The target is a NUDIX hydrolase from Micrococcales.

Target sequence: MDVSFKAVLFDDAGRVLLGTNPRDEWELLGGRADPEDSGPADTITRELVEEAGVPIRVGHLIDIWYYDIPHEGRVAVASYLAHFIGPATLQASHEHSRLAFFSIDELDGLRMPSQYATTIRAAATYLHDRQQKGIQ

Starting minibinder sequence: MIKIKASDPILKIVEKDGKTFVFLMRAKNPIILITSEGSSEWEYFKFFSLEELKKEAKKHGIIVED

Structure prediction before any mutation:
């Protein structure tokens, strides 16, 4: 079973970074491991630079769930909270369809598997709890 | 001159002359990101090979070693 490693990235306004996939759905950015990756943090870091031109630091694992993709089979989706290094500005790429930030209130209106919204809300709660307690 | 190694880590971060450089060297198409203090965006450079990345880095006083 394949594993896809995803980043949950919030800008300063608390909006999450999403991108469209070939099925015209919104999803968290990330991907599968390459042979030279030393672990999930390397995979996610490399994928975010390649897909969005943004350097990041990978933090806490938020959740793992099984995504049954029609005609493609089952993929385990492992989502990590991540943080921008430097500017959180999206880099335009001719190789990617669309990248955008969405507020949490906008998620229910997106063409997107509902579990991504659940994951994003869990990440926001985790982050809010650490900020309230002064934990980084 | 600043010397860095291509083998570690997956992103190598270098601060020099009021700029932050981010190197993705362990990839099929290596990448350099550059931002200056006070900038709101990254400059993005994608290369066909590590050797081409090394040439660009050298223009900024950064030597990439194998």
């Amino acid at each position: 079973m394949d594993v896809s490693f995803k980043a949950v990235l919030f800008d300063d306004a608390g909006r999450v970074l999403l991108g469209t996939n070939p099925r015209d759905e919104w999803e968290l950015l990330g991907g599968r491991a390459d042979p030279e990756d030393s672990g999930p943090a390397d995979t996610i870091t490399r994928e975010l630079v390649e897909e969005a031109g943004v350097p990041i630091r990978v933090g806490h694992l938020i959740d793992i769930w099984y995504y049954d993709i029609p005609h493609e089979g089952r993929v385990a989706v492992a989502s990590y909270l991540a943080h921008f290094i430097g500017p959180a500005t999206l880099q335009a790429s001719h190789e990617h369809s669309r990248l955008a930030f969405f507020s949490i209130d906008e998620l229910d209106g997106l063409r997107m598997p509902s579990q991504y919204a659940t994951t994003i809300r869990a990440a926001a709660t985790y982050l809010h709890d650490r900020q309230q307690k002064g934990i980084q | 001159m600043i010397k860095i190694k291509a083998s570690d880590p997956i992103l190598k971060i270098v601060e020099k002359d009021g700029k932050t450089f981010v190197f993705l060297m362990r990839a099929k198409n290596p990448i350099i990101l550059i931002t200056s203090e006070g900038s709101s965006e990254w400059e993005y450079f994608k290369f066909f090979s590590l050797e081409e990345l090394k040439k660009e880095a050298k223009k900024h006083g950064i030597i990439v070693e194998d």

Every structure and change in binding described here is a computed prediction, not a laboratory measurement.

Problem: The binder's Arg26 forms a salt bridge with target Asp42 and hydrogen-bonds to the backbone of target Glu36, while its Ser40 backbone bonds to target Thr89. In what direction, if any, would serine in place of Arg26 and aspartate in place of Ser40 move predicted binding?

Solution: Sharply downward, with no reliable bound arrangement. Removing a positive charge and adding a negative one probably suits this acidic site poorly, though either mutation could be responsible.

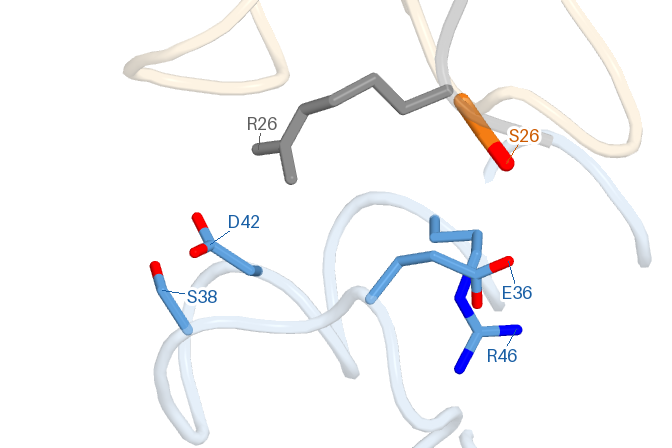
Serine (orange) in place of binder Arg26 (gray), with target Glu36, Ser38, Asp42 and Arg46 in blue. Here and below, any dashes link polar atoms that lie close in one sampled model; the discussion ignores those that don't recur across predictions.

Problem: Binder Thr35 only grazes target Pro87. Would the binder be expected to bind better or worse with arginine in place of Thr35?

Solution: Worse. The mutant cannot be placed with confidence, which threonine's faint contact does little to explain.

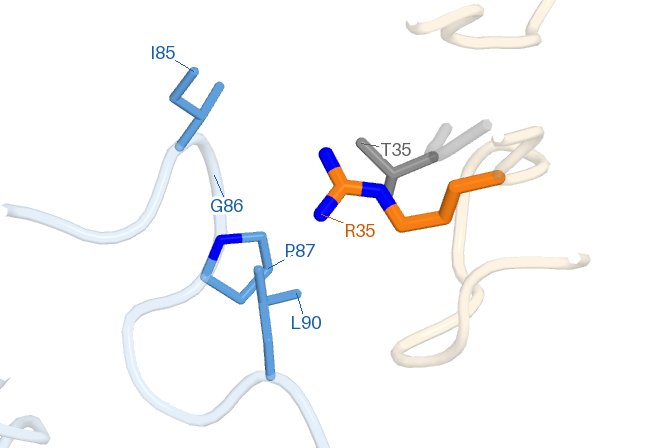
Arginine in place of Thr35, with target Ile85, Pro87 and Leu90.

Problem: Binder Leu33 lies on a strand against target Val49, Gly53 and Pro55; binder Glu41 brushes target Pro87 and Thr89. Is threonine in place of Leu33, with arginine in place of Glu41, a gain, a loss or neutral for predicted binding?

Solution: A loss, and the docking becomes uncertain. Smaller, more polar threonine may cover the nonpolar patch poorly, although this mutant does not separate the two mutations.

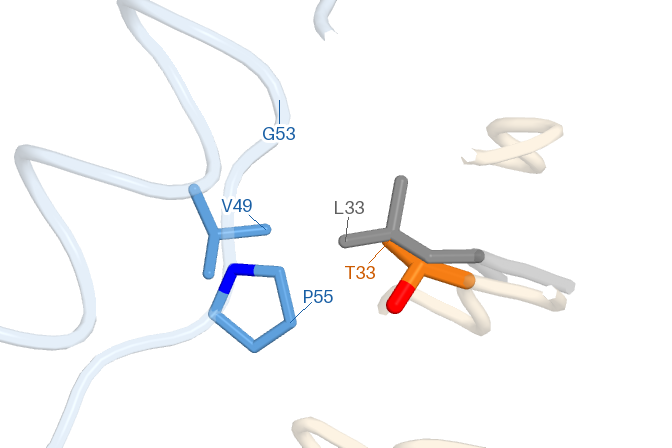
Threonine in place of Leu33, with target Val49, Gly53 and Pro55.

Problem: Ile10, in a binder loop, rests against Asp42 and Thr45 on the target's helix. Which way, if any, would tyrosine in place of Ile10 move modelled binding?

Solution: Downward. No dependable complex emerges, perhaps because the aromatic ring is too bulky for the space isoleucine fills.

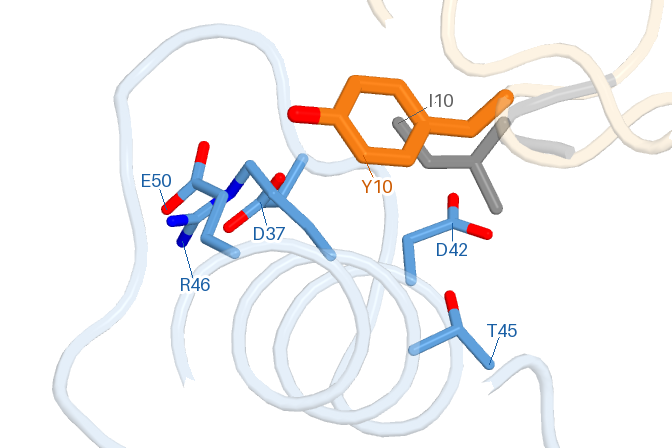
Tyrosine in place of Ile10, with target Asp42, Thr45 and Arg46.

Problem: Binder Leu11 nestles against target Thr45, Val49 and Pro55. Is predicted binding better or worse with serine in place of Leu11?

Solution: Far worse, with no settled position on the target. Leucine likely provides a hydrophobic anchor that small, polar serine cannot supply.

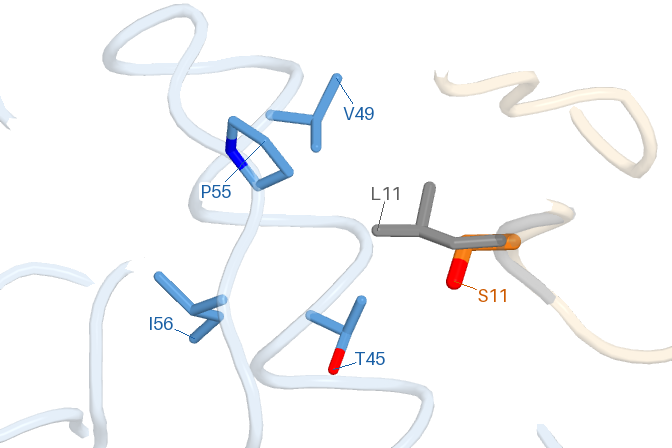
Serine in place of Leu11, overlaid on the parent's pose, with target Thr45, Val49 and Pro55.

Problem: Binder Thr35 skims target Pro87, and binder Val64, on the last strand, makes no lasting target contact. How would you label arginine in place of Thr35 plus isoleucine in place of Val64: a predicted gain, loss or neutral?

Solution: A gain, and both mutations enter the parent sequence. Arg35 lies against target Pro87, while Ile64 stays out of steady contact. Binder Arg26 adds a hydrogen bond to target Ser38, and binder Ala27 meets target Arg46. However, binder Leu11 loses target Val49, and binder Asp8 approaches the like charge of target Asp42. Since Arg35 alone fares worse, Ile64 makes the difference in this pairing. The contacts do not show how; a shift in the binder's own packing is one possibility.

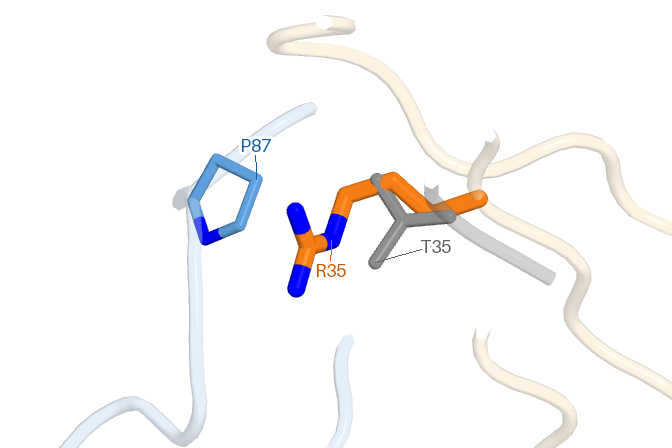
Arginine in place of Thr35, with target Pro87.

Problem: Binder Leu11 now touches target Thr45 and Pro55. In what direction, if any, would lysine in place of Leu11 move computed binding?

Solution: Steeply downward, leaving no trustworthy placement. Long, charged lysine and short, polar serine both fare badly, suggesting that this position needs a nonpolar side chain.

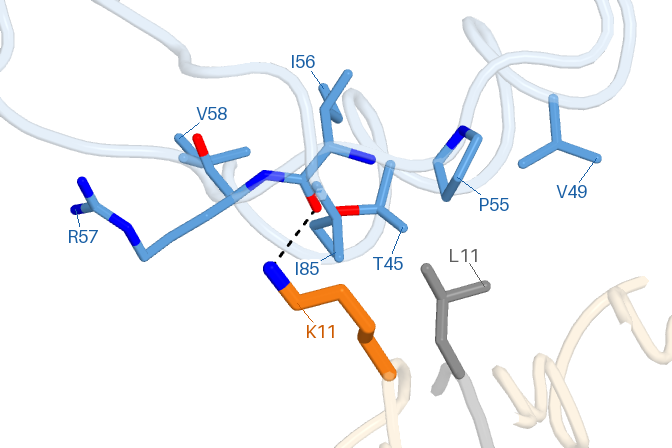
Lysine in place of Leu11, with target Thr45, Val49, Pro55 and Ile56.

Problem: Binder Ile10 contacts target Asp42 and Thr45, whereas binder Phe48 has no consistent target partner. Should we expect better or worse binding with glycine in place of Ile10 and serine in place of Phe48?

Solution: Worse. Gly10 hardly reaches target Asp42. Binder Leu11 regains target Val49 and binder Asp8 no longer crowds Asp42, but the binder loses Arg26's salt bridge and Ala27's contact with target Arg46. Glycine may loosen the loop, though Ser48 could also contribute.

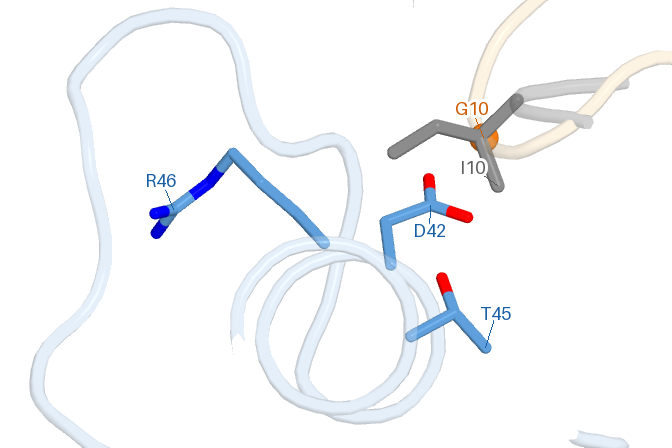
Glycine in place of Ile10, with target Asp42, Thr45 and Arg46.

Problem: Binder Leu33 now covers target Val49, Gly53, Val54 and Pro55, and binder Glu41 leans on target Thr89. Is arginine in place of Leu33, with aspartate in place of Glu41, a predicted gain, loss or neutral?

Solution: A large loss, without a credible bound structure. Forcing a charge onto the nonpolar patch is a plausible cause, but the shorter side chain at position 41 may share the blame.

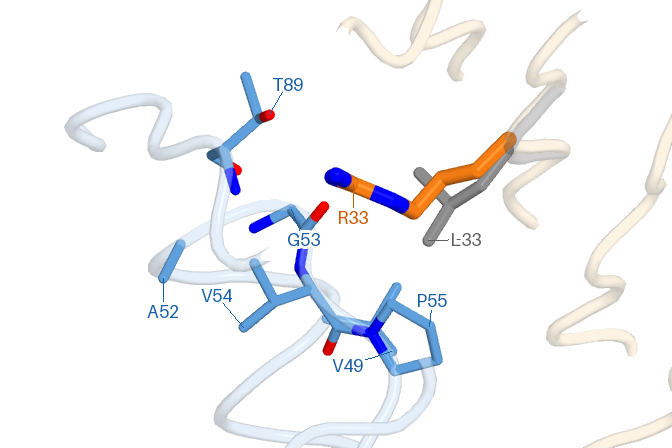
Arginine in place of Leu33, overlaid on the parent's pose, with target Val49, Gly53, Val54 and Pro55.

Problem: Binder Ile10 sits against target Asp42 and Thr45, while binder Arg26 makes polar links to target Glu36, Ser38 and Asp42. Where would tryptophan in place of both Ile10 and Arg26 send predicted binding?

Solution: Far downward, and the binder's placement is unresolved. The large rings may crowd the helix, and neither can replace arginine's charge; their separate effects are unknown.

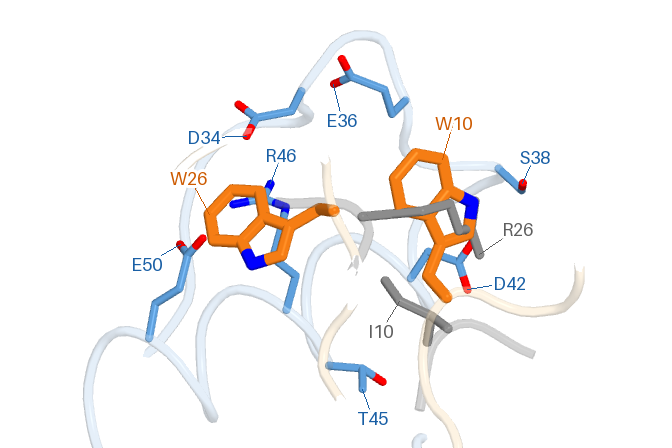
Tryptophan in place of Ile10 and Arg26, overlaid on the parent's pose, with target Glu36, Ser38, Asp42 and Thr45.

Problem: Leu24, on a binder strand, presses against target Arg46 and Val49. Would modelled binding be better or worse with isoleucine in place of Leu24?

Solution: Far worse, with no convincing docking. The two residues match in size and are both hydrophobic, so shape probably matters: isoleucine branches closer to the backbone and may fit the helix less well.

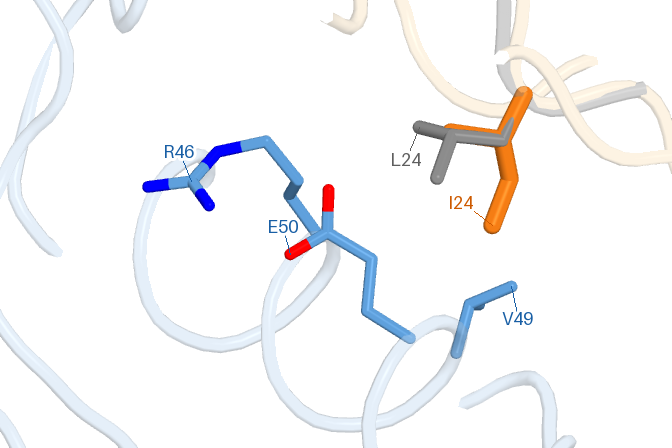
Isoleucine in place of Leu24, overlaid on the parent's pose, with target Arg46, Val49 and Glu50.

Problem: Binder Leu33 spans the patch between target Val49 and Pro55. Binder Tyr44 hydrogen-bonds to the backbone of target Glu50 and touches target Gly53 and Gln91. Is alanine in place of Leu33, with phenylalanine in place of Tyr44, a computed gain, loss or neutral?

Solution: A large loss, with the complex left uncertain. Alanine gives up hydrophobic surface and phenylalanine lacks the hydrogen-bonding hydroxyl, so either could account for it.

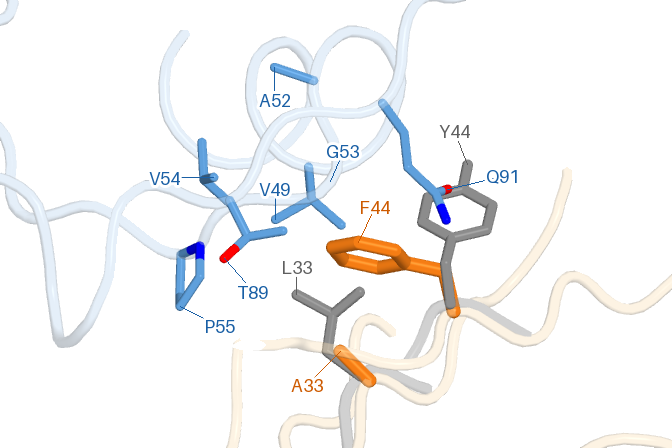
Alanine in place of Leu33 and phenylalanine in place of Tyr44, overlaid on the parent's pose, with target Val49, Gly53, Pro55 and Gln91.

Problem: Binder Tyr44 reaches from its strand to target Gly53, Gln91 and the Glu50 backbone. In what direction, if any, would lysine in place of Tyr44 move predicted binding?

Solution: Strongly upward, and Lys44 joins the parent sequence. It keeps the hydrogen bond to the target's Glu50 backbone while shedding the ring's contacts, and binder Asp8 is no longer close to target Asp42. A flexible, positively charged donor probably suits the end of this acidic helix, even without a salt bridge.

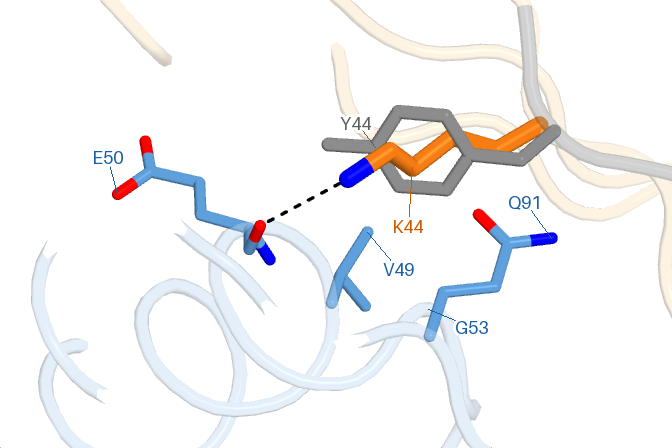
Lysine in place of Tyr44, with target Val49, Glu50, Gly53 and Gln91.

Problem: Binder Ile10 meets target Asp42 and Thr45. Binder Trp42 lies on target Pro55, hydrogen-bonds to the backbone of target Pro87, and bonds through its own backbone to target Gln91. Is binding predicted to be better or worse with serine in place of Ile10 and tyrosine in place of Trp42?

Solution: Far worse. Ser10 hydrogen-bonds to Asp42 but lacks isoleucine's packing. Tyr42 keeps Pro55 and Gln91 but loses the Pro87 bond, and binder Leu33 parts from Pro55. The new polar contact apparently cannot repay these losses, whichever mutation costs more.

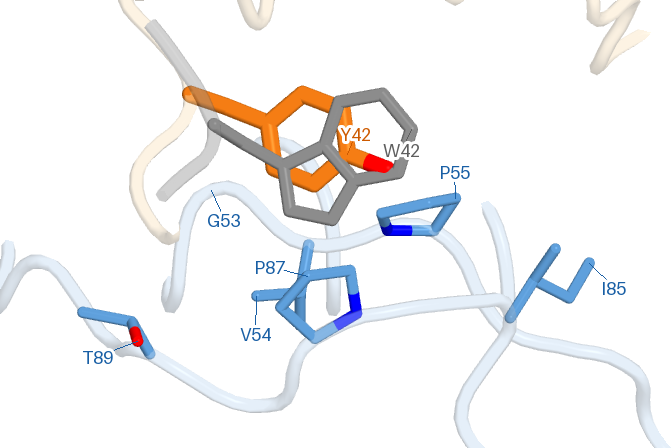
Tyrosine in place of Trp42, with target Pro55, Pro87 and Thr89.

Problem: Binder Arg35 rests on target Pro87, and binder Lys44 bonds to the backbone of target Glu50. Would you call methionine in place of Arg35, with asparagine in place of Lys44, a predicted gain, loss or neutral?

Solution: A large loss. Met35 retains the Pro87 contact, but Asn44 loses the hydrogen bond and only brushes target Val49, Gly53 and Gln91. Asparagine may be too short, although both mutations also remove positive charge.

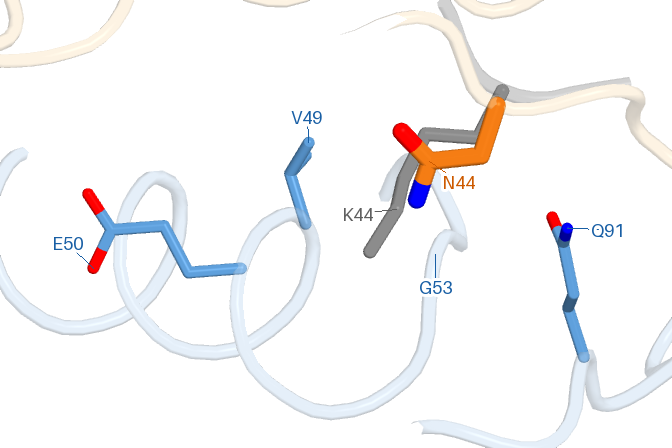
Asparagine in place of Lys44, with target Val49, Glu50, Gly53 and Gln91.

Problem: Binder Arg26 holds a hydrogen bond to target Ser38 and a salt bridge with target Asp42. Which way, if any, would valine in place of Arg26 move computed binding?

Solution: Far downward. Val26 makes only glancing contact with target Glu36 and Arg46, though binder Trp42 picks up target Val54. This single mutation suggests that arginine's reach and charge matter greatly here.

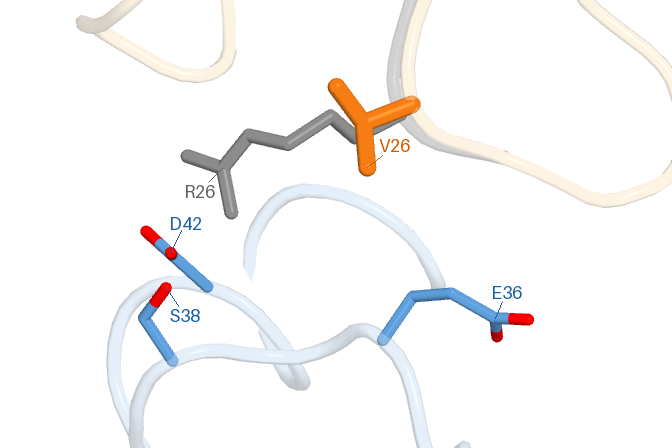
Valine in place of Arg26, with target Glu36, Ser38 and Asp42.

Problem: Ile31, on a binder strand, sits against target Val49 and Glu50. Would you expect better or worse binding with tyrosine in place of Ile31?

Solution: Worse, according to the prediction. Tyr31 touches the same residues, so the contacts alone do not explain the decline.

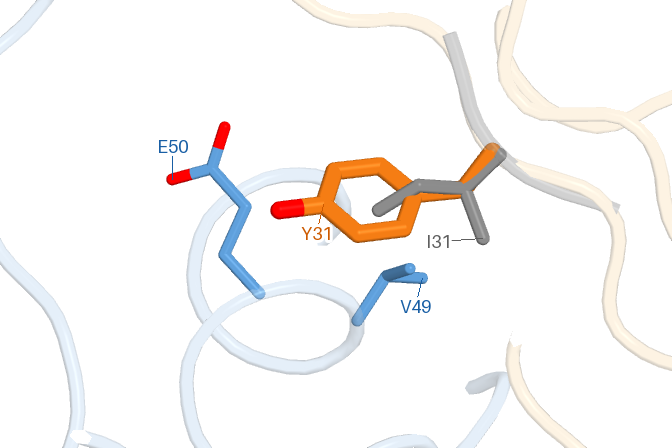
Tyrosine in place of Ile31, with target Val49 and Glu50.

Problem: Binder Arg35 contacts target Pro87, and binder Glu41 contacts target Thr89. Is histidine in place of Arg35, with arginine in place of Glu41, a gain, a loss or neutral for modelled binding?

Solution: Neutral, so the parent sequence stays. Both new residues keep the same partners, and binder Trp42 adds packing against target Val54 and Pro87. This region seems tolerant, although opposing effects could be cancelling.

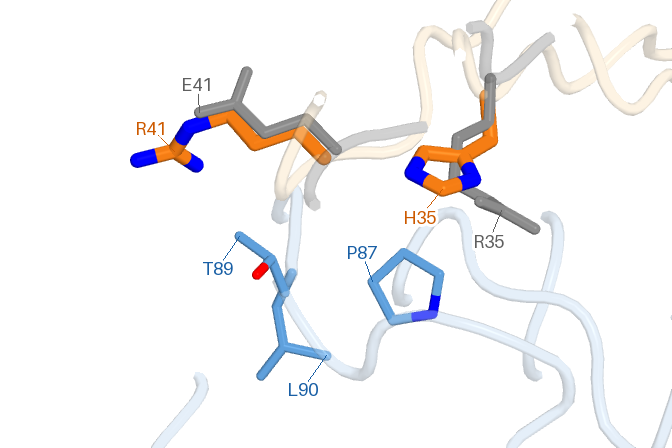
Histidine in place of Arg35 and arginine in place of Glu41, with target Pro87, Thr89 and Leu90.

The best design overall carries arginine in place of Thr35, lysine in place of Tyr44 and isoleucine in place of Val64. Its interface is confidently modelled, and its predicted binding is far better than that of the starting sequence.

Final sequence: MIKIKASDPILKIVEKDGKTFVFLMRAKNPIILIRSEGSSEWEKFKFFSLEELKKEAKKHGIIIED

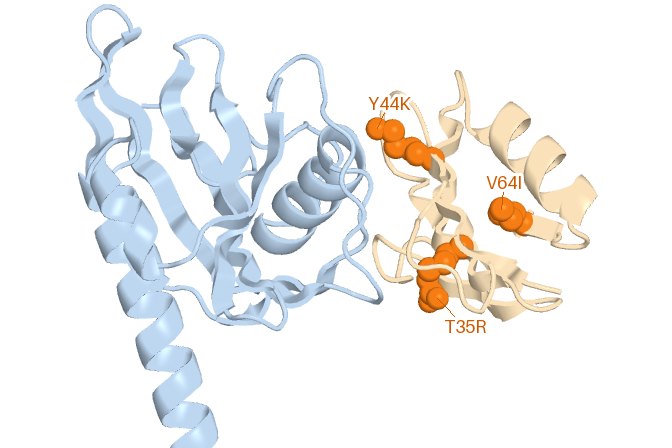
The whole final complex, with the target in pale blue, the binder in pale orange and side chains that differ from the start as orange spheres.

What does this target want from a binder? The predictions favor closely fitting aliphatic side chains over the target's surface around Thr45, Val49 and Pro55: leucine at binder positions 11 and 24, isoleucine at 10 and 31, and, on the evidence of paired mutations, leucine at 33. Around these they favor long, positive donors, with Arg26 reaching target Asp42 and Ser38, and Lys44 reaching the backbone of target Glu50. Binder Trp42 appears useful for linking target Pro55 and Pro87, while binder Arg35 is favored in company with Ile64 and not alone.

The predictions disfavor polar or charged residues at binder position 11 and probably 33, aromatic bulk at 10 and 31, and giving up the arginine at 26. They also caution against assuming that a similar side chain will do, since even isoleucine at 24 carries a large predicted cost.